# Reading nanobody mutations against a Clostridium phospholipase C family protein

The target is a zinc-dependent phospholipase C family protein from Clostridium, possibly a single domain of it, and the binder is a 121-residue nanobody.

Target sequence: MIPGTHLIISKIINEYIFKTTNFKLDYSSFAYGNIRPDIDKRYIKLQHTYEESINNIISYSYKLMKAKLSLKDFSEGLGVICHFICDYFCLQHSASYWKKNKLEHGLYELELHTKLIKLTGNRTLNIRYKCKKEENIEILIMKLRKSYNDEPVSIMRDITYSIIAGIEVSRIIIYSSKIYEEQLKLLKKR

Starting nanobody: QVQLVESGGGLVQAGDSLRLSCAASGLSFSIYVMGWFRQAPGREREFVASIDDGGSTTYGTDSVKGRFAISRDNAKNTMYLQMNSLKPEDTAVYYCAAEPVVSSGGEYIYWGQGTQVTVSS

Folding the sequences together gives this model.
Amino acid sequence: MIPGTHLIISKIINEYIFKTTNFKLDYSSFAYGNIRPDIDKRYIKLQHTYEESINNIISYSYKLMKAKLSLKDFSEGLGVICHFICDYFCLQHSASYWKKNKLEHGLYELELHTKLIKLTGNRTLNIRYKCKKEENIEILIMKLRKSYNDEPVSIMRDITYSIIAGIEVSRIIIYSSKIYEEQLKLLKKR
Amino acid sequence: QVQLVESGGGLVQAGDSLRLSCAASGLSFSIYVMGWFRQAPGREREFVASIDDGGSTTYGTDSVKGRFAISRDNAKNTMYLQMNSLKPEDTAVYYCAAEPVVSSGGEYIYWGQGTQVTVSS
Repeated sequence: MIPGTHLIISKIINEYIFKTTNFKLDYSSFAYGNIRPDIDKRYIKLQHTYEESINNIISYSYKLMKAKLSLKDFSEGLGVICHFICDYFCLQHSASYWKKNKLEHGLYELELHTKLIKLTGNRTLNIRYKCKKEENIEILIMKLRKSYNDEPVSIMRDITYSIIAGIEVSRIIIYSSKIYEEQLKLLKKR
Repeated sequence: QVQLVESGGGLVQAGDSLRLSCAASGLSFSIYVMGWFRQAPGREREFVASIDDGGSTTYGTDSVKGRFAISRDNAKNTMYLQMNSLKPEDTAVYYCAAEPVVSSGGEYIYWGQGTQVTVSS
């Protein structure tokens, strides 16, 4: 996905996370994390495909859960994870995608981005989805990728699965995090 | 390949009840809003009811609400429409459809072939 697509998706995920978890991210830091892998040379060398990066992303997710971080640092780290998770549900990042035609690749990414603009520009975006009770990120992603790969190729498939995967992974990380645990303790104290 | 197959249509008399089924293959219900549409001869296709993954329902008109009940069984990848107190104006081809849970609304991308419901007076 292009950086502009990641930014639109980051806004959608952030709004839905707040609605479903009552946990407010630092959006500026979360948005930056969602584009950082495309603009930071350290991440540009890491392939954004499932097969090449999933073990690194799972490891990073557990580090993020255990670490005592500021809201800004937590939100940025979560954004980086969401960037890779969303790319796992994008046709151009599929290991089975054989076409190396840059024009077709760019046109697909432009079509996907244009569709997202239409979905968000009219203020009628509706996400009618109830988060599952799955707490294992790897199991969740395997189930979603099985369904994704079984479904016919379409831009709406990529948009739907990338957003749902980003929301579900973010929910799991937030509920298991030290920063969320501390928020709960403060609420109970009142 | 995604397939939506309707069943349970037929000829009934006014006041009767009928239950439609929609069986899906090649997609997971968990990321789709499932819906029923109907089209009477010479009229535009109209929205009847929808149900999201969490079981929240929406109905197209007040005349349908209270008489029709939509439900889903995600384990069977099957959706249902229970139609009670049927009227001649309910005569139509009924279509099963699927819309991604992420949408601006009304973007149903998979459609069944339909099942005929005829209500005689």

The target's site combines helical residues, including Leu144, Met156, Thr160, Tyr161 and Ile164, with loop residues from Leu125 to Lys132 and around Glu151. Numbering is sequential along each chain rather than by an antibody scheme, and every mutation is in the nanobody. Nobody measured binding here: all structures and outcomes are computed predictions.

## Round 1

Together, p.Tyr32Lys, p.Asp53Gln, p.Glu99Tyr and p.Tyr110Ala rank far worse than the starting design, our initial running best. Originally, Tyr32 in CDR1 hydrogen-bonds to target Glu151, which Tyr110 in CDR3 brushes. Asp53 in CDR2 and Glu99 in CDR3 form salt bridges with target Lys132 and Arg128, respectively. The variant has no reliable pose, and this round cannot apportion the blame.

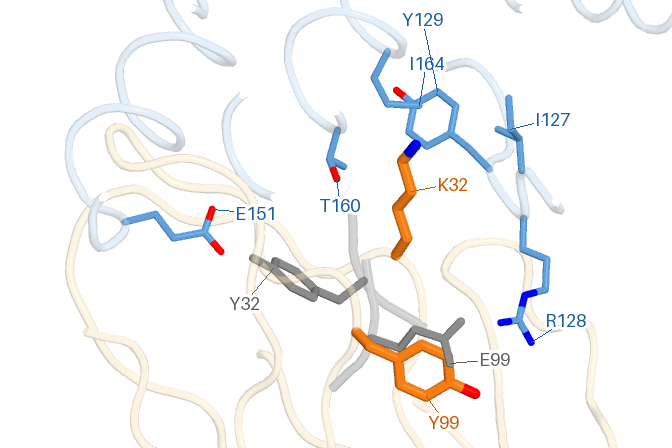
Mutations p.Glu99Tyr and p.Tyr32Lys overlaid on the earlier pose near target Arg128 and Glu151, with old side chains gray, new ones orange and target residues blue. Each close-up shows one of several predicted models, with close polar atoms joined by dashes; only those that persist from model to model count as bonds in the text.

## Round 2

The CDR3 mutation p.Ser103Pro ranks far worse. Ser103 makes a backbone-to-backbone hydrogen bond with target Asn126, whereas the proline variant cannot be placed with confidence. Proline lacks an amide hydrogen and restricts the backbone, either of which could disrupt this pairing.

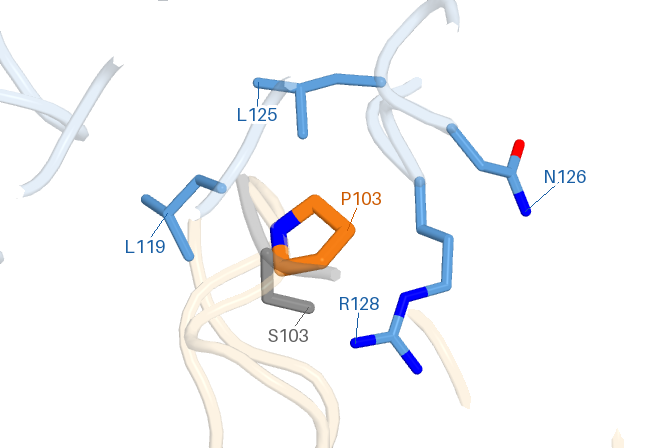
Mutation p.Ser103Pro with target Leu125, Asn126 and Arg128.

## Round 3

Alone, p.Tyr32Lys also ranks far worse. Tyrosine both rests against target Glu151 and hydrogen-bonds to it; with lysine, no dependable pose emerges. Although lysine complements glutamate's charge, it apparently cannot replace the rigid ring and its hydroxyl. This mutation could suffice to explain round 1.

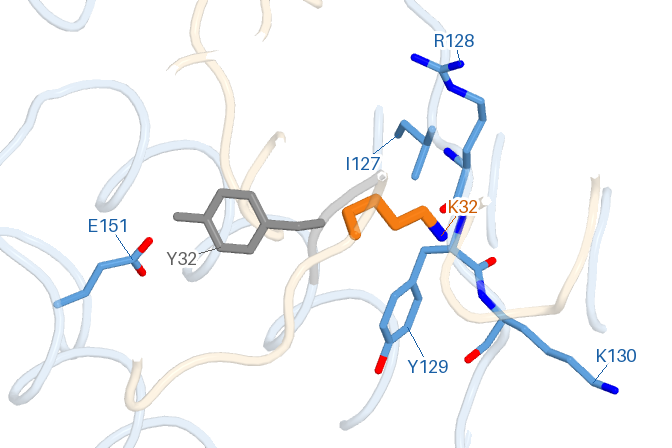
Mutation p.Tyr32Lys overlaid on the earlier pose, with target Tyr129 and Glu151.

## Round 4

With p.Ser50Trp in CDR2, the design ranks worse. Neither residue touches the target consistently, so the effect is probably indirect. Binder Ser30 and Tyr108 gain contacts, but binder Val2 leaves target Pro152 and the salt bridge to target Lys132 disappears. The bulky ring may shift the neighboring loops.

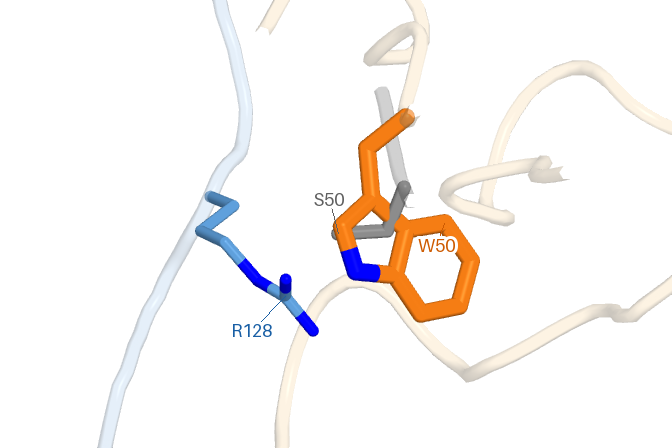
Mutation p.Ser50Trp with target Arg128.

## Round 5

The ranking is essentially unchanged by p.Val33Ile in CDR1. Both branched side chains lie against target Arg128, and binder Ser104 picks up contact with target Thr124. The extra carbon seems tolerated without helping, so valine stays.

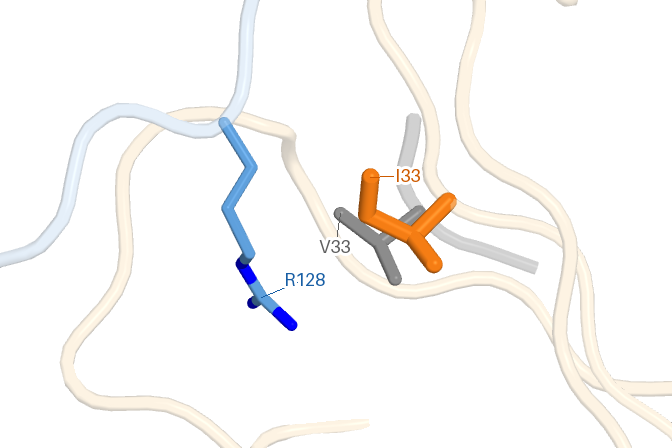
Mutation p.Val33Ile with target Arg128.

## Round 6

Combining p.Tyr32Phe, p.Pro100Ala, p.Val102Tyr and p.Tyr110His ranks far worse. In CDR3, Pro100 originally covers target Met156 and Thr160, while Val102 nestles among target Leu125, Thr160, Ile163 and Ile164. The variant's placement is uncertain. Crowding that patch or losing the hydroxyl that binder Tyr32 offers target Glu151 could be responsible, but neither is tested alone.

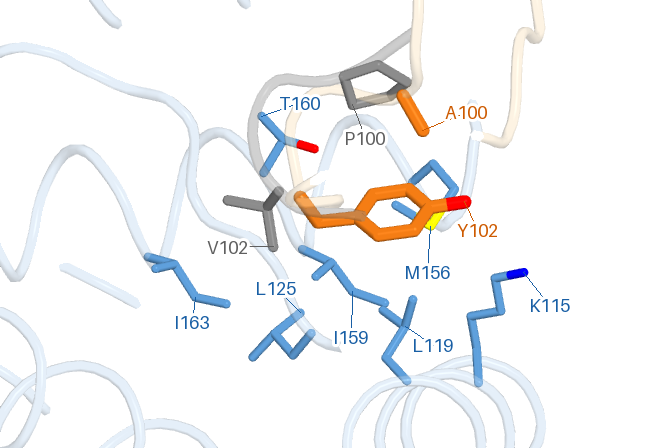
Mutations p.Val102Tyr and p.Pro100Ala overlaid on the earlier pose, with target Leu125, Met156, Thr160 and Ile163.

## Round 7

A far worse ranking follows p.Glu99His. Glutamate forms a salt bridge with target Arg128, while histidine makes no lasting contact. Being mostly neutral, histidine is a poor partner for arginine, which suggests that the negative charge matters here.

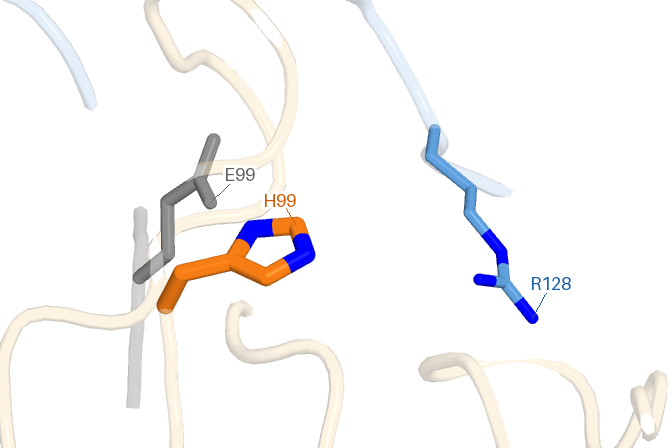
Mutation p.Glu99His with target Arg128.

## Round 8

In CDR3, p.Ser104Lys ranks about level with the running best. Serine only grazes target Leu119, Thr124 and Leu125. Lysine lies along Leu119 and hydrogen-bonds to the backbone of target Lys118, but these added contacts bring no advantage, and it is not kept.

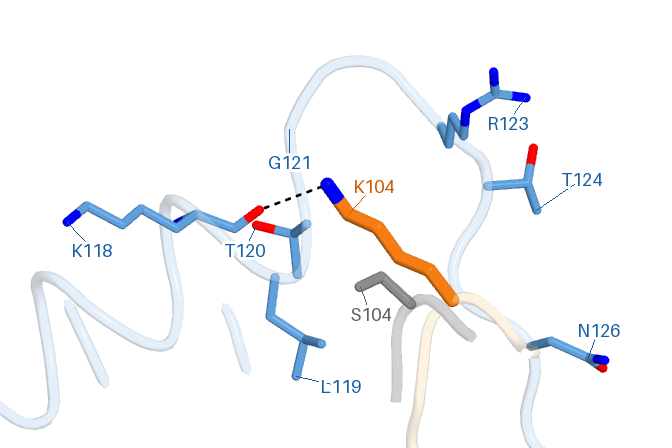
Mutation p.Ser104Lys with target Lys118, Leu119 and Thr124.

## Round 9

The set p.Gly26Asn, p.Ser30Leu, p.Val102Leu and p.Tyr110Met ranks far worse, leaving no trustworthy pose. Binder Gly26, Ser30 and Tyr110 originally touch the target only lightly, whereas Val102 is well seated. As in round 6, a larger residue at 102 is a plausible culprit, though both rounds also replace Tyr110.

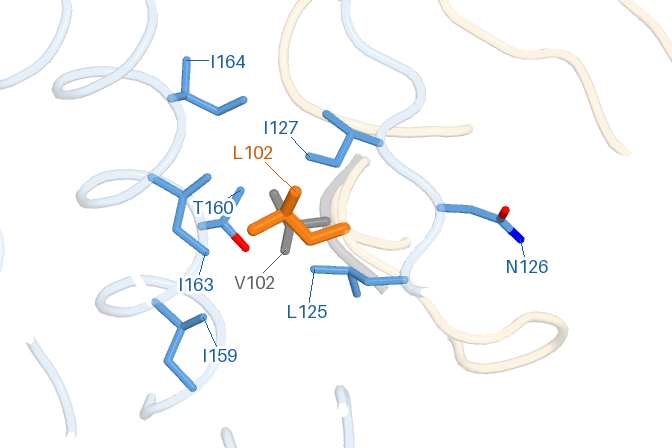
Mutation p.Val102Leu with target Leu125, Thr160, Ile163 and Ile164.

## Round 10

Taken together, p.Gly26Leu, p.Val33Arg, p.Ser103Phe and p.Gly105Arg rank worse. Leu26 remains peripheral. Phe103 reaches target Leu119, Met156 and Ile159 but gives up the backbone bond to target Asn126. Arg33 loosens contact with target Arg128, Arg105 approaches the similarly charged target Arg123, and binder Glu99 loses its salt bridge. Adding positive charge beside these arginines may outweigh the new hydrophobic contacts.

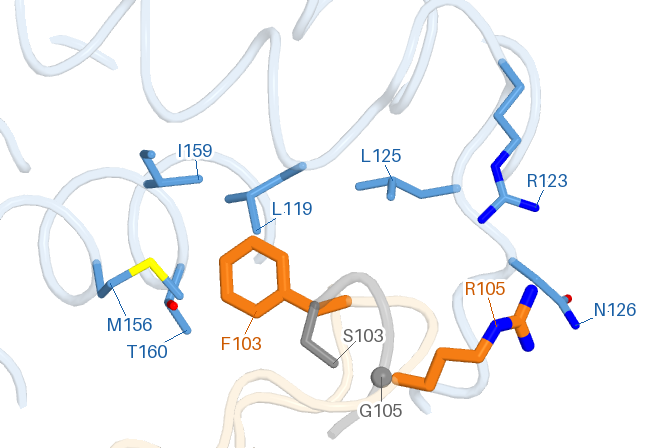
Mutations p.Ser103Phe and p.Gly105Arg with target Leu119, Arg123, Asn126 and Met156.

## Round 11

The CDR1 mutation p.Ser28Gly ranks better and joins the running best. Serine merely skims target Ser147, whereas the glycine backbone hydrogen-bonds to target Glu151 and Tyr161. Glycine's small size and conformational freedom probably let the loop settle closer.

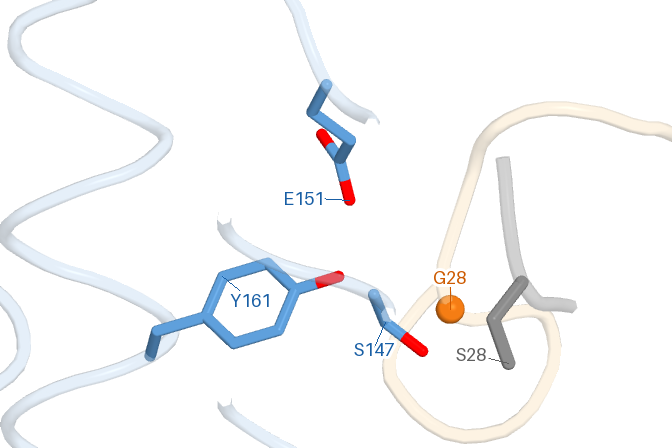
Mutation p.Ser28Gly with target Ser147, Glu151 and Tyr161.

## Round 12

Adding p.Ser30Phe in CDR1 makes the design rank worse. Serine has only glancing contact with target Tyr129 and Lys132, while phenylalanine presses against target Lys132, Leu144 and Ser147. The contacts alone do not explain the drop, and serine stays.

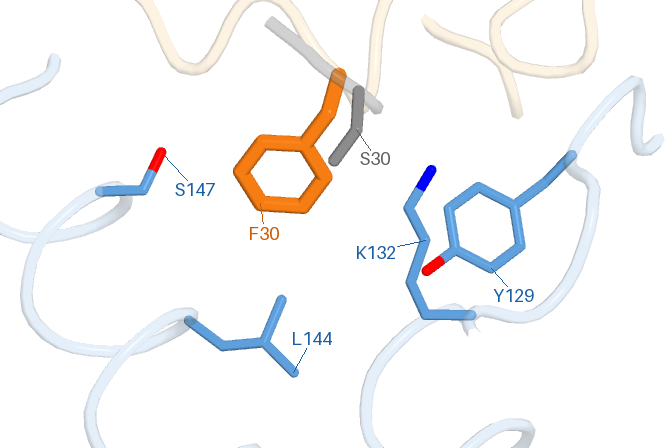
Mutation p.Ser30Phe with target Lys132, Leu144 and Ser147.

## Round 13

With p.Ile31Leu in CDR1, the design ranks better and becomes the running best. Leucine keeps isoleucine's contacts with target Thr160 and Tyr161 and also reaches target Leu144 and Ile164. Branching farther from the backbone seems to suit this hydrophobic surface. Binder Gln1 and Asp53 also gain hydrogen bonds to the backbone of target Asp150 and Lys130, respectively.

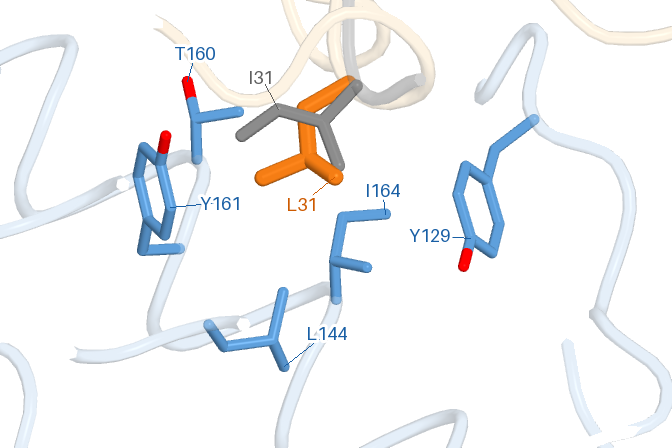
Mutation p.Ile31Leu with target Leu144, Thr160, Tyr161 and Ile164.

## Round 14

The design carrying p.Val101Gln in CDR3 ranks far worse. Valine pairs its backbone with that of target Arg128 and sits against Arg128, Tyr129 and Ile164. Glutamine retains only faint contacts, and binder Asp53 loses its bond to target Lys130. A compact nonpolar side chain probably holds the backbone in register better than a long polar one.

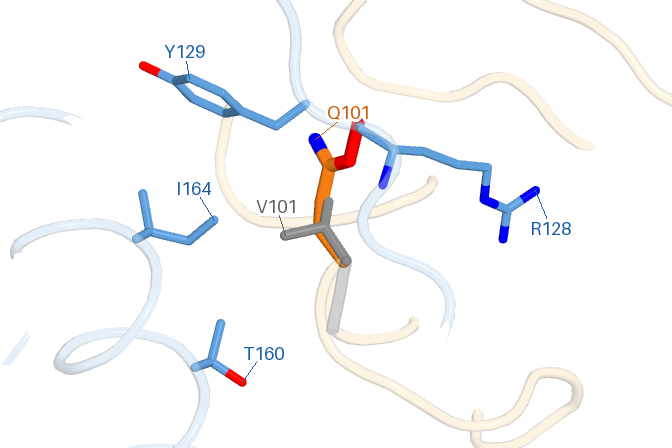
Mutation p.Val101Gln with target Arg128, Tyr129 and Ile164.

## Round 15

The combination of p.Asp52Glu, p.Asp53Asn, p.Ser104Gln and p.Gly105Ala ranks better, and all four are carried forward. In CDR2, Glu52 lies against target Arg128 as aspartate did. Asn53 keeps the contact with target Tyr129 and the bond to Lys130's backbone, and now leans on Lys130 too. It loses the salt bridge to target Lys132 and a backbone bond with Arg128.

Binder Gln104 and Ala105 remain marginal, and a salt bridge from binder Glu107 to target Lys115 also goes. These contacts offer no clear reason for the gain, and no single mutation can take the credit.

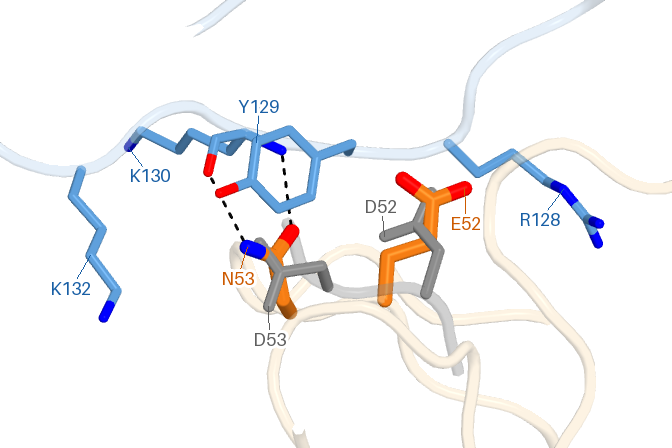
Mutations p.Asp53Asn and p.Asp52Glu with target Arg128, Tyr129, Lys130 and Lys132.

## Round 16

Introducing p.Ser30Asp, p.Glu52Asp, p.Gln104Leu and p.Glu107Asp yields a design that ranks worse. Asp30 gains a salt bridge with target Lys132, Leu104 meets target Arg123, Asp52 still contacts target Arg128, and position 107 stays uninvolved. Binder Ser103 loses a backbone hydrogen bond to Arg128, which may contribute, but the cause is not isolated.

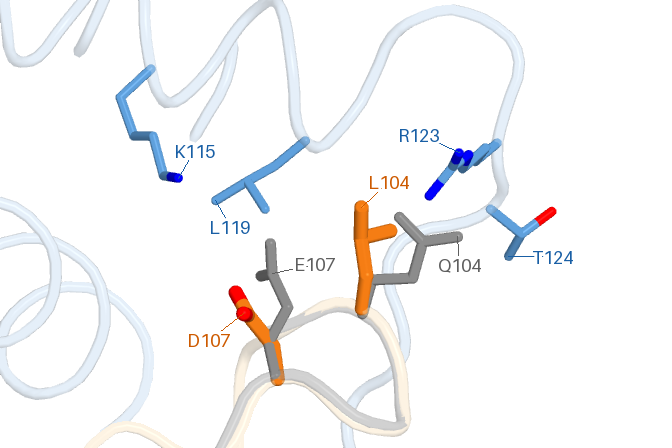
Mutations p.Gln104Leu and p.Glu107Asp with target Lys115, Leu119 and Arg123.

## What this target wants from a binder

The best design overall comes from round 15 and carries p.Ser28Gly, p.Ile31Leu, p.Asp52Glu, p.Asp53Asn, p.Ser104Gln and p.Gly105Ala. It ranks far better than the start, with a confidently predicted interface.

Final nanobody: QVQLVESGGGLVQAGDSLRLSCAASGLGFSLYVMGWFRQAPGREREFVASIENGGSTTYGTDSVKGRFAISRDNAKNTMYLQMNSLKPEDTAVYYCAAEPVVSQAGEYIYWGQGTQVTVSS

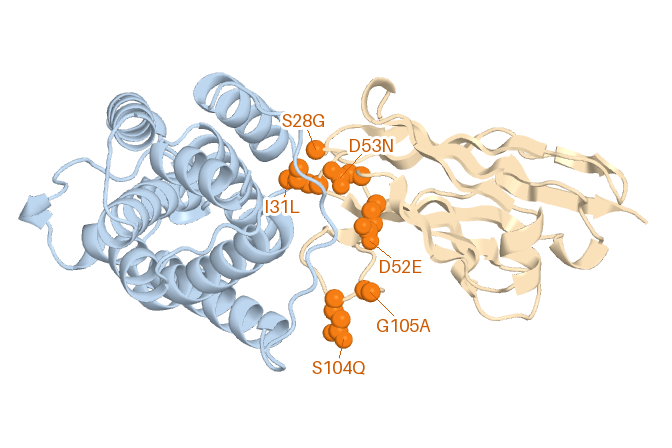
The final complex, with the target pale blue, the binder pale orange and side chains that differ from the start as orange spheres.

The predictions favor a binder organized around target Arg128. That means an acidic side chain at binder position 99, a compact nonpolar Val101 with its backbone paired to the target, and valine or isoleucine at 33. Binder Glu52 and Asn53 follow the same target loop, and a salt bridge to target Lys132 appears dispensable.

Against the target's helices, they favor leucine at binder position 31, alongside the retained Pro100 and Val102. Near target Glu151 and Tyr161, they favor glycine at 28 and a hydrogen-bonding tyrosine at 32.

They disfavor lysine at 32, histidine at 99, glutamine at 101, proline at 103, phenylalanine at 30 and tryptophan at 50. Enlarging Val102 and placing arginines near the target's own also look risky, although that evidence comes only from combined mutations.